# Nanobody design against a Bifidobacterium LytR/AlgR response regulator

The target is a LytR/AlgR family response regulator transcription factor from Bifidobacterium, and the sequence used may cover just one domain. The binding site combines an N-terminal strand, a second short strand and a helix with both acidic and hydrophobic side chains.

Target sequence: MRIPLADIRYLDVRRNYVTVHADRDYTVKRPLGEFEAELGDGFCRVGRAMIVNLRRIRCVGRSSVQLTDGTTLPLPRGAYEPLNRAIIDQT

Starting nanobody (VHH): EVQLVESGGGLVQPGGSLRLSCAASGRIGIILSMGWYRQAPGKGRELVAGINLIVDRIGYADSVKGRFTISRDNAKNTLYLQMNSLRPEDTAVYYCAFKLLFTSGNTLYWKDYWGQGTLVTVSS

Computed backbone of the complex, before any changes:
Amino acid sequence: MRIPLADIRYLDVRRNYVTVHADRDYTVKRPLGEFEAELGDGFCRVGRAMIVNLRRIRCVGRSSVQLTDGTTLPLPRGAYEPLNRAIIDQT
Amino acid sequence: EVQLVESGGGLVQPGGSLRLSCAASGRIGIILSMGWYRQAPGKGRELVAGINLIVDRIGYADSVKGRFTISRDNAKNTLYLQMNSLRPEDTAVYYCAFKLLFTSGNTLYWKDYWGQGTLVTVSS
């Protein structure tokens, strides 16, 4: 099985289960930090519970991020500046 | 590259016990599942015991339930198979397999890796 990295929109974790949100959802019982290390640049850790594909971001607000498919994800307190910086540094 | 090395096979009498080990080394990525398979002479390969982390389940072949126990050591990336009350029909080459999730290029892969096998012979 293979999933193009470009198809991955974001990852989140609930109760030790990481969900990879791509063409469909893929859920595995592994720590989010393993995915952060494996995915590398192009993906950005957001708080404790989320990783976002920087190429899938349409816009970033102070309390949320909108993805290219219209999905809106909440931003934890303090996540706006690092995420916005990561987007700028990638260009 | 990932390498899987089995050990612990050998010759044992019926009713005896063996403990198989499978050590994983190299770039492992994310482990999705681990398992022991066996292939007897003239037979196809069959699953003996597995740990599926995607659905958080452990499973055993009916022929080994209550006699074999699969376990792992996450710190050492090592998979074990404790085999008790061995029978002549347990004679086979035993293989470990890991299903790994890793990136290569612009793609996230799921791929199986196999050891070279360890021979278990149960004979009086």
């Amino acid at each position: 099985m293979r999933i193009p990295l470009a198809d991955i929109r974001y990852l989140d974790v609930r109760r030790n289960y990481v969900t990879v949100h791509a063409d469909r959802d893929y859920t595995v019982k592994r720590p989010l930090g393993e995915f952060e290390a494996e995915l590398g640049d192009g993906f950005c850790r957001v708080g404790r519970a989320m990783i976002v594909n920087l190429r899938r971001i349409r816009c970033v607000g102070r309390s949320s991020v909108q993805l290219t498919d219209g999905t809106t994800l909440p931003l934890p307190r303090g996540a706006y500046e690092p995420l916005n910086r990561a987007i700028i540094d990638q260009t | 590259e990932v390498q899987l090395v089995e050990s612990g096979g050998g010759l044992v009498q019926p009713g005896g016990s063996l403990r198989l080990s499978c050590a994983a080394s190299g770039r492992i990525g994310i482990i999705l599942s681990m398992g022991w398979y066996r292939q007897a002479p003239g037979k196809g390969r069959e699953l003996v015991a597995g740990i599926n982390l995607i659905v958080d389940r452990i499973g055993y072949a009916d022929s080994v339930k209550g006699r074999f126990t699969i376990s792992r050591d996450n710190a050492k990336n090592t998979l074990y198979l404790q085999m008790n009350s061995l029978r002549p029909e347990d004679t086979a080459v035993y293989y470990c397999a890991f299903k790994l999730l890793f990136t290569s290029g612009n793609t996230l892969y799921w791929k199986d890796y196999w050891g070279q096998g360890t021979l278990v012979t149960v004979s009086s």

All structures and effects described here are predictions, and no binding measurements are involved. Residues are numbered sequentially along each chain, not by an antibody scheme. Every mutation is in the nanobody and is made on the best design so far.

Initially, CDR1 lies against the target helix around Glu34, Phe35 and Glu38, and CDR2 sits by target Val28 to Arg30. CDR3 reaches the same helix and also forms backbone hydrogen bonds with target Met1, Ile3 and Leu5.

## 1. Gly29→Asn

The predicted effect of Gly29→Asn in CDR1 is negative. Glycine only grazes target Glu38, whereas asparagine packs against it and forms a hydrogen bond. Elsewhere, binder Leu108 loses its packing on target Ile3, which may offset the local gain. The starting design is kept.

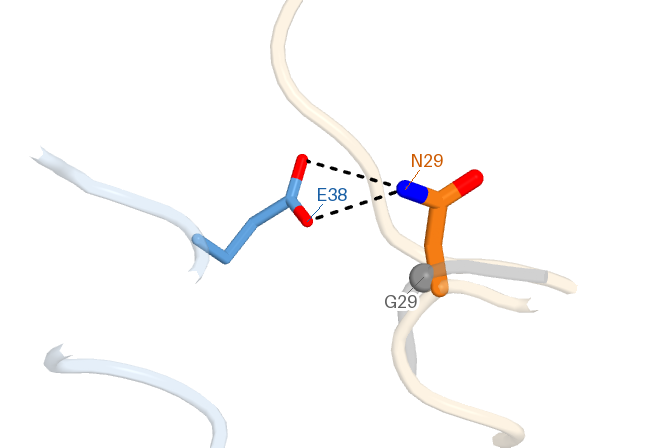
Gly29→Asn beside target Glu38, with the old side chain in gray, the new one in orange and target residues in blue. In every panel, a dashed line is a polar contact in that particular model; a bond that most other predictions lack is treated as absent in the text.

## 2. Thr103→His

With Thr103→His in CDR3, the mutant is expected to be a weaker binder. Threonine packs on target Glu38 and Leu39 and hydrogen-bonds to both the backbone and side chain of Glu38. Histidine reaches target Leu5 but gives up Leu39 and one of the bonds to Glu38, suggesting that its ring fits less well. Thr103 stays.

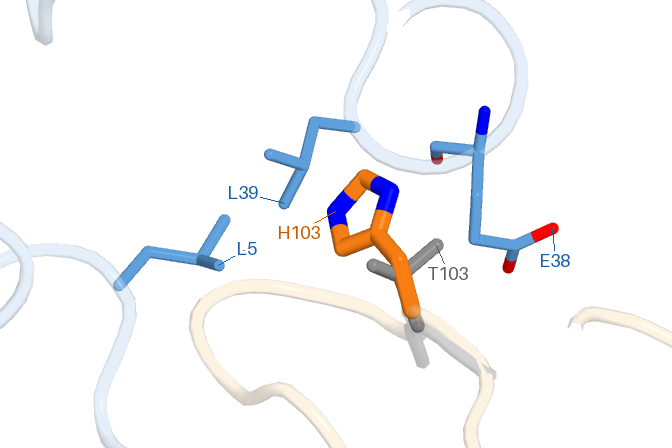
Thr103→His with target Leu5, Glu38 and Leu39.

## 3. Leu101→Ile and Thr107→Ser

Together, Leu101→Ile and Thr107→Ser in CDR3 have a strongly positive predicted effect. Leu101 only skims the target helix, while isoleucine packs on target Val28 and Phe35, a natural match for a branched hydrocarbon. Ser107 keeps threonine's packing on target Arg2 and adds a hydrogen bond to it.

The wider interface shifts too. Binder Arg27 gains a bond to the backbone of target Glu38, while binder Leu32 and Leu108 pick up packing on target Arg30 and Ile8, respectively. Binder Asp56 loses its salt bridge to target Lys29, but framework Arg72 no longer sits near the like-charged target Arg30. Neither mutation is tested alone, and both enter the best design so far.

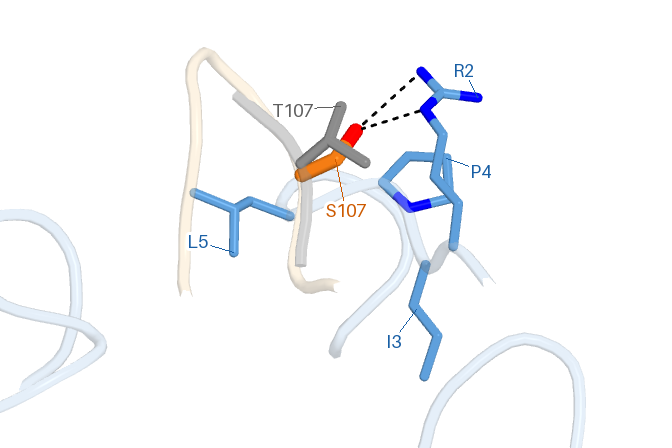
Thr107→Ser with target Arg2, Ile3, Pro4 and Leu5.

## 4. Thr103→Val and Ser107→Thr

The predicted effect of Thr103→Val with Ser107→Thr is about neutral. Valine has threonine's shape without the hydroxyl: it packs on target Leu5, Glu38 and Leu39 and keeps its own backbone bond to Glu38. Thr107 packs on target Arg2 and Ile3 but lacks serine's hydrogen bond. Extra packing may balance the lost polar contacts. Neither mutation is retained.

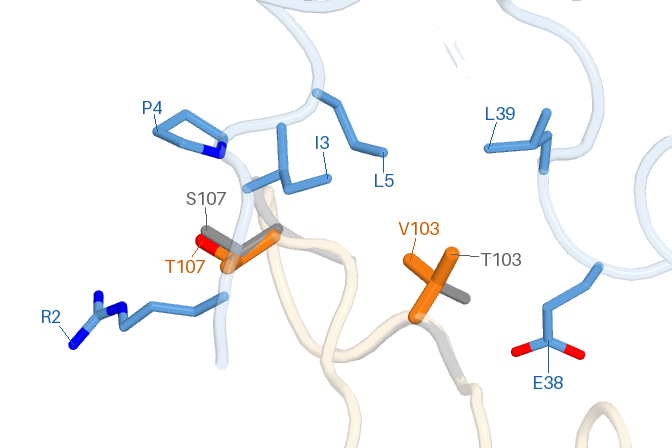
Thr103→Val and Ser107→Thr with target Arg2 to Leu5, Glu38 and Leu39.

## 5. Leu108→Asp

Leu108→Asp in CDR3 is expected to give a much weaker binder. Leucine packs on target Ile8 while its backbone pairs with target Ile3. The mutant cannot be placed on the target with confidence, plausibly because burying a carboxylate among hydrophobic side chains is costly. Leu108 remains.

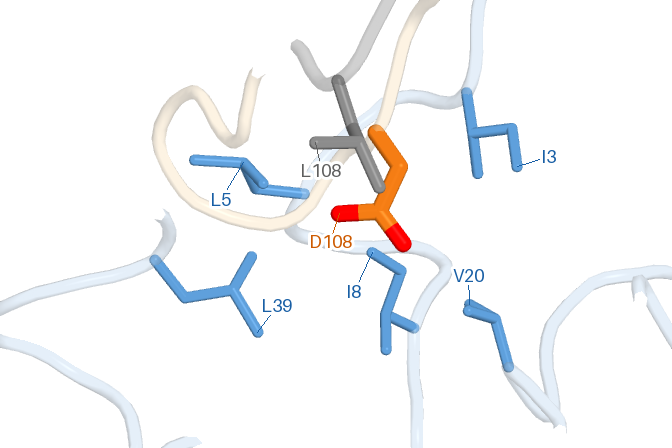
Leu108→Asp laid onto the earlier design's pose, with target Ile3, Leu5, Ile8, Val20 and Leu39.

## 6. Ser107→Ala and Leu108→Arg

For Ser107→Ala with Leu108→Arg, the predicted effect is strongly negative, and no reliable binding pose emerges. Alanine lacks the hydroxyl that can bond to target Arg2, and arginine brings a long, charged side chain to leucine's place by target Ile8. The aspartate result makes position 108 the likelier cause, though this pair does not separate the two. Both are dropped.

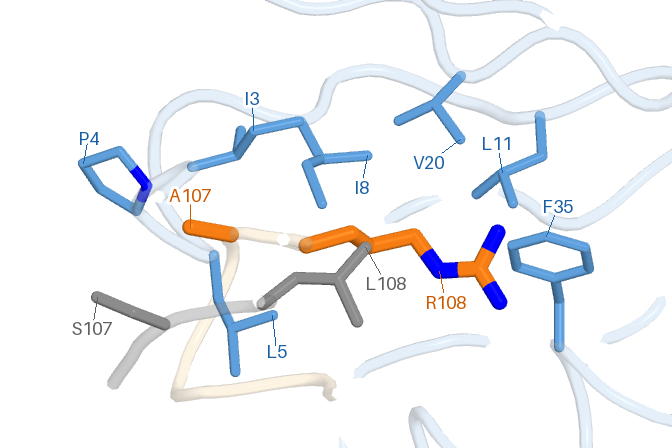
Leu108→Arg and Ser107→Ala laid onto the earlier design's pose, with target residues including Ile3, Leu5, Ile8 and Phe35.

## 7. Leu108→Phe and Tyr109→His

The mutant carrying Leu108→Phe and Tyr109→His is expected to be a far weaker binder. Phenylalanine keeps the backbone pairing with target Ile3 and extends its packing beyond Ile8 to target Leu5, Phe35, Glu38 and Leu39. His109 rests on target Arg2, as tyrosine does, but binder Thr103 loses contact with target Leu39. The larger ring at 108 may crowd its neighbour, or histidine may be a poorer partner for arginine. Neither mutation is kept.

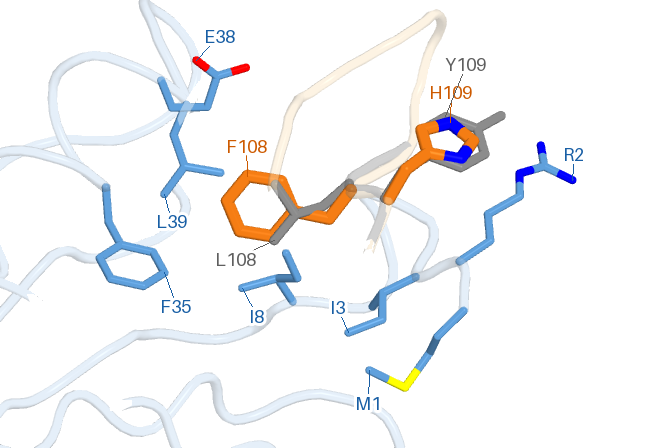
Leu108→Phe and Tyr109→His with target Met1 to Ile3, Ile8, Phe35, Glu38 and Leu39.

## 8. Gly29→Asn and Ile54→Val

Combining Gly29→Asn with Ile54→Val in CDR2 has a positive predicted effect. Asparagine turns glycine's glancing contact into packing on target Ala37 and Glu38, with a hydrogen bond to the latter. Binder Arg27 also gains a bond to the backbone of target Ala37. Val54, like isoleucine, only brushes target Lys29.

Asn29 alone was unfavorable in the starting design, so the difference could come from Val54 or from the altered CDR3. This mutant becomes the best design so far.

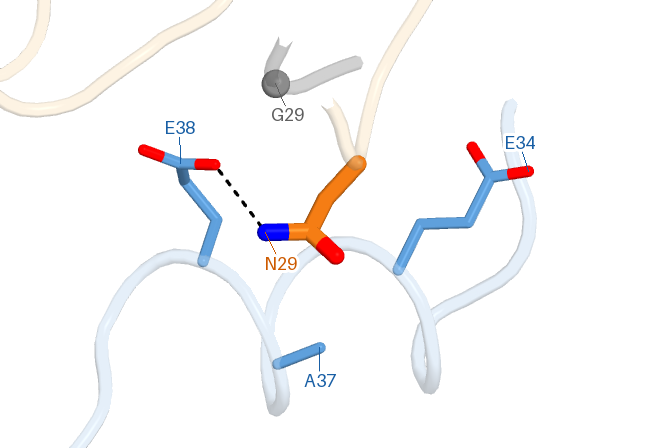
Gly29→Asn with target Glu34, Ala37 and Glu38.

## 9. Asn106→Gly

Asn106→Gly in CDR3 leaves predicted binding essentially unchanged. Both residues make a backbone-to-backbone hydrogen bond with target Leu5, which requires no side chain. Binder Thr103 gains packing on Leu5 without evident benefit. Asn106 is retained.

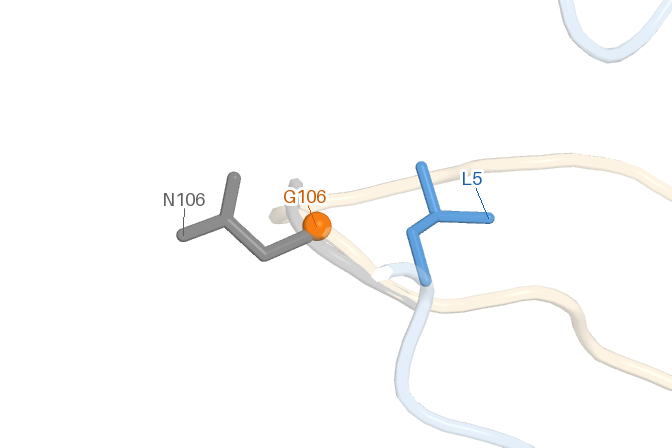
Asn106→Gly beside target Leu5.

## 10. Asn106→Asp

With Asn106→Asp, the mutant is expected to bind about as well as the best design so far. Aspartate preserves the backbone bond to target Leu5 and adds a salt bridge to target Arg2. Such pairs often gain little where water competes for the charges, which may apply here. The mutation is not adopted.

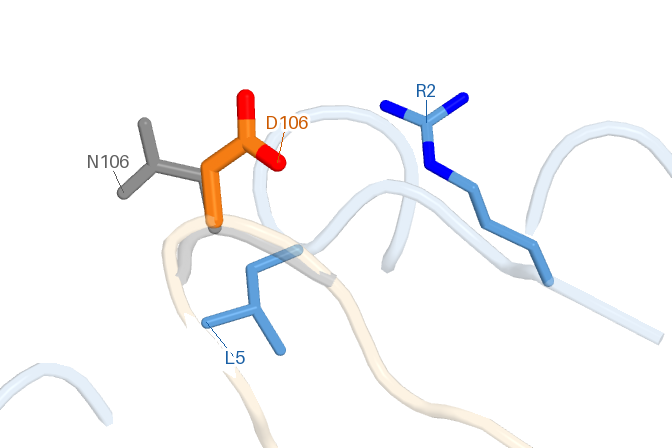
Asn106→Asp with target Arg2 and Leu5.

## 11. Gly105→Ser and Ser107→Asp

The predicted effect of Gly105→Ser and Ser107→Asp in CDR3 is roughly neutral. Position 105 has only marginal contact with target Leu5 in either form. Asp107 still packs on target Arg2 and swaps serine's hydrogen bond for a salt bridge, apparently an even exchange. The best design so far is unchanged.

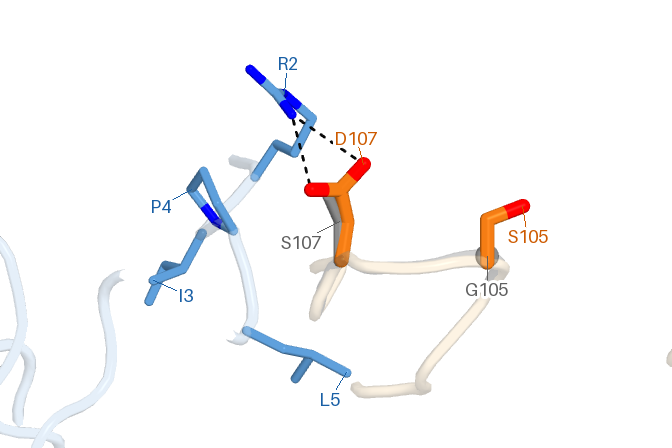
Ser107→Asp and Gly105→Ser with target Arg2, Ile3, Pro4 and Leu5.

## 12. Arg27→Lys and Ile31→Trp

Arg27→Lys and Ile31→Trp in CDR1 yield what is expected to be a weaker binder. Arginine forms a salt bridge with target Glu38 and bonds to the backbone of target Ala37 and Glu38. Lysine holds no lasting contact despite its matching charge, perhaps because it lacks arginine's broad spread of hydrogen-bond donors. Trp31, like isoleucine, scarcely reaches target Arg30. The lost arginine contacts are the more visible explanation, and both mutations are discarded.

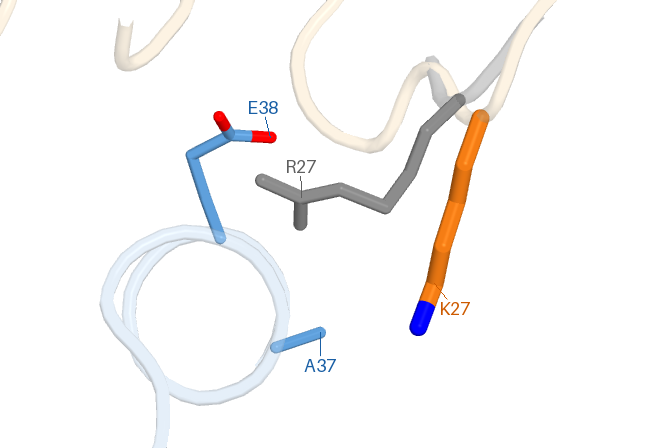
Arg27→Lys with target Ala37 and Glu38.

## 13. Phe102→Val

For Phe102→Val in CDR3, the predicted effect is positive. Neither side chain does more than graze target Glu38, and neighbouring Thr103 actually loses its bond to that residue's backbone. The contacts do not account for the gain. Val102 joins the best design so far.

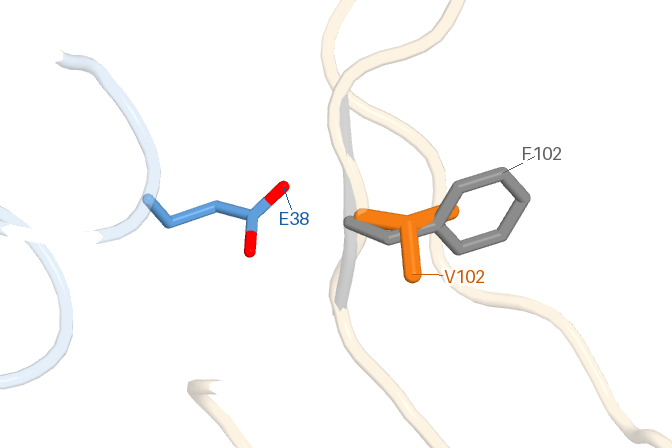
Phe102→Val beside target Glu38.

## 14. Thr103→Tyr

Thr103→Tyr is expected to make a much weaker binder. Threonine sits against target Glu38 and Leu39, hydrogen-bonding to the glutamate, whereas the tyrosine mutant has no dependable pose. Together with the histidine and valine mutants, this suggests room for a small branched side chain but not a ring. Thr103 is kept.

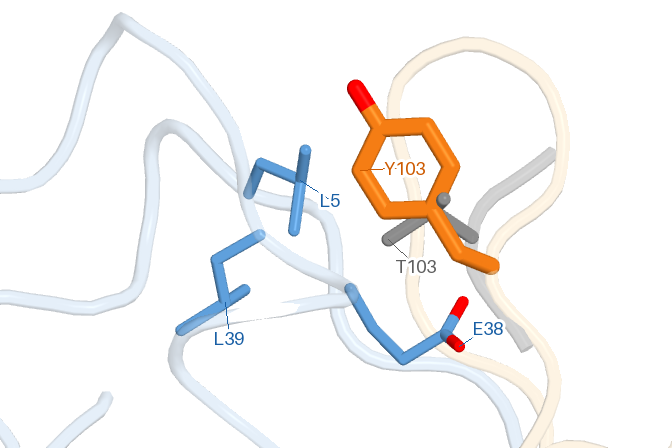
Thr103→Tyr with target Leu5, Glu38 and Leu39.

## 15. Asn29→Gly and Ile30→Gly

The predicted effect of Asn29→Gly with Ile30→Gly is strongly negative, and the complex can no longer be modelled confidently. The mutations remove asparagine's contacts with target Ala37 and Glu38 and isoleucine's packing on target Arg30, Glu34, Phe35 and Glu38. Earlier designs dock with Gly29, which points toward the loss of Ile30, although adjacent glycines could also loosen CDR1. Neither is carried forward.

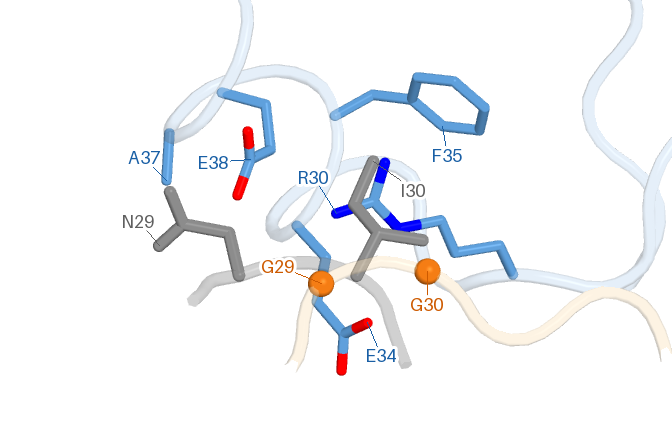
Ile30→Gly and Asn29→Gly with target Arg30, Glu34, Phe35, Ala37 and Glu38.

## 16. Asn29→Ile and Asn106→His

The mutant with Asn29→Ile and Asn106→His is expected to be a weaker binder. Isoleucine adds packing on target Glu34 to that on Ala37 and Glu38, but loses asparagine's hydrogen bond to Glu38. His106 maintains the backbone pairing with target Leu5, and binder Thr103 regains its bond to the Glu38 backbone. Since position 106 tolerates other substitutions, a hydrocarbon beside the two glutamates is the more plausible, though unproven, cause. Both mutations are left out.

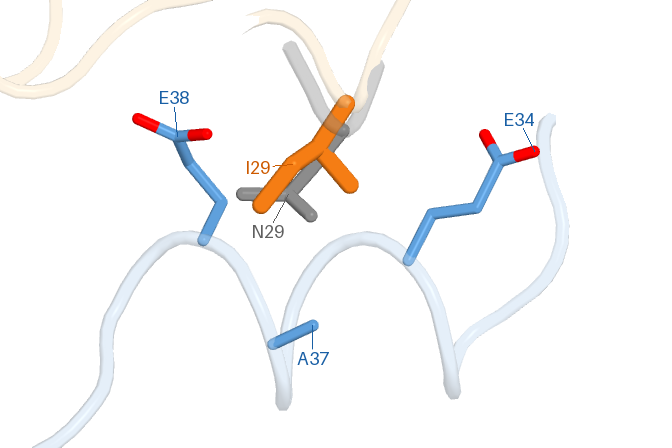
Asn29→Ile with target Glu34, Ala37 and Glu38.

## The final design

The overall best is mutant 13, which carries Gly29→Asn, Ile54→Val, Leu101→Ile, Phe102→Val and Thr107→Ser. It has a confidently modelled interface and is expected to be a much stronger binder than the starting nanobody.

Final sequence: EVQLVESGGGLVQPGGSLRLSCAASGRINIILSMGWYRQAPGKGRELVAGINLVVDRIGYADSVKGRFTISRDNAKNTLYLQMNSLRPEDTAVYYCAFKLIVTSGNSLYWKDYWGQGTLVTVSS

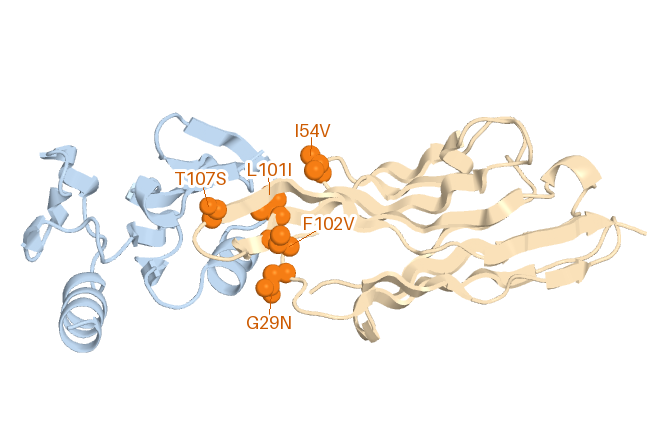
The final complex, with the target in pale blue, the binder in pale orange and side chains that differ from the start as orange spheres.

## What this target wants from a binder

The predictions favor a binder that grips the target helix and pairs with the N-terminal strand. Target Glu38 is the polar hub, engaged by binder Arg27, Thr103 and Asn29, although asparagine's value depends on context. Aliphatic side chains suit the surface around target Phe35, with binder Ile30 against the helix and Ile101 spanning to target Val28. Position 103 appears to need a small branched residue, and valine is favored over phenylalanine at 102 for reasons the contacts leave open.

Along the strand, binder positions 106, 108 and 110 supply backbone bonds to target Leu5, Ile3 and Met1. Leucine is the best residue tried at 108, and Trp110, never varied, packs on target Met1, Ile3 and Val28. Positions 106 and 107 accept several small or polar residues, but salt bridges from them to target Arg2 bring no predicted gain.

The predictions argue against rings at 103 and charge at 108. From paired mutations, they also caution against phenylalanine at 108, lysine at 27, isoleucine at 29 and stripping positions 29 and 30 to glycine.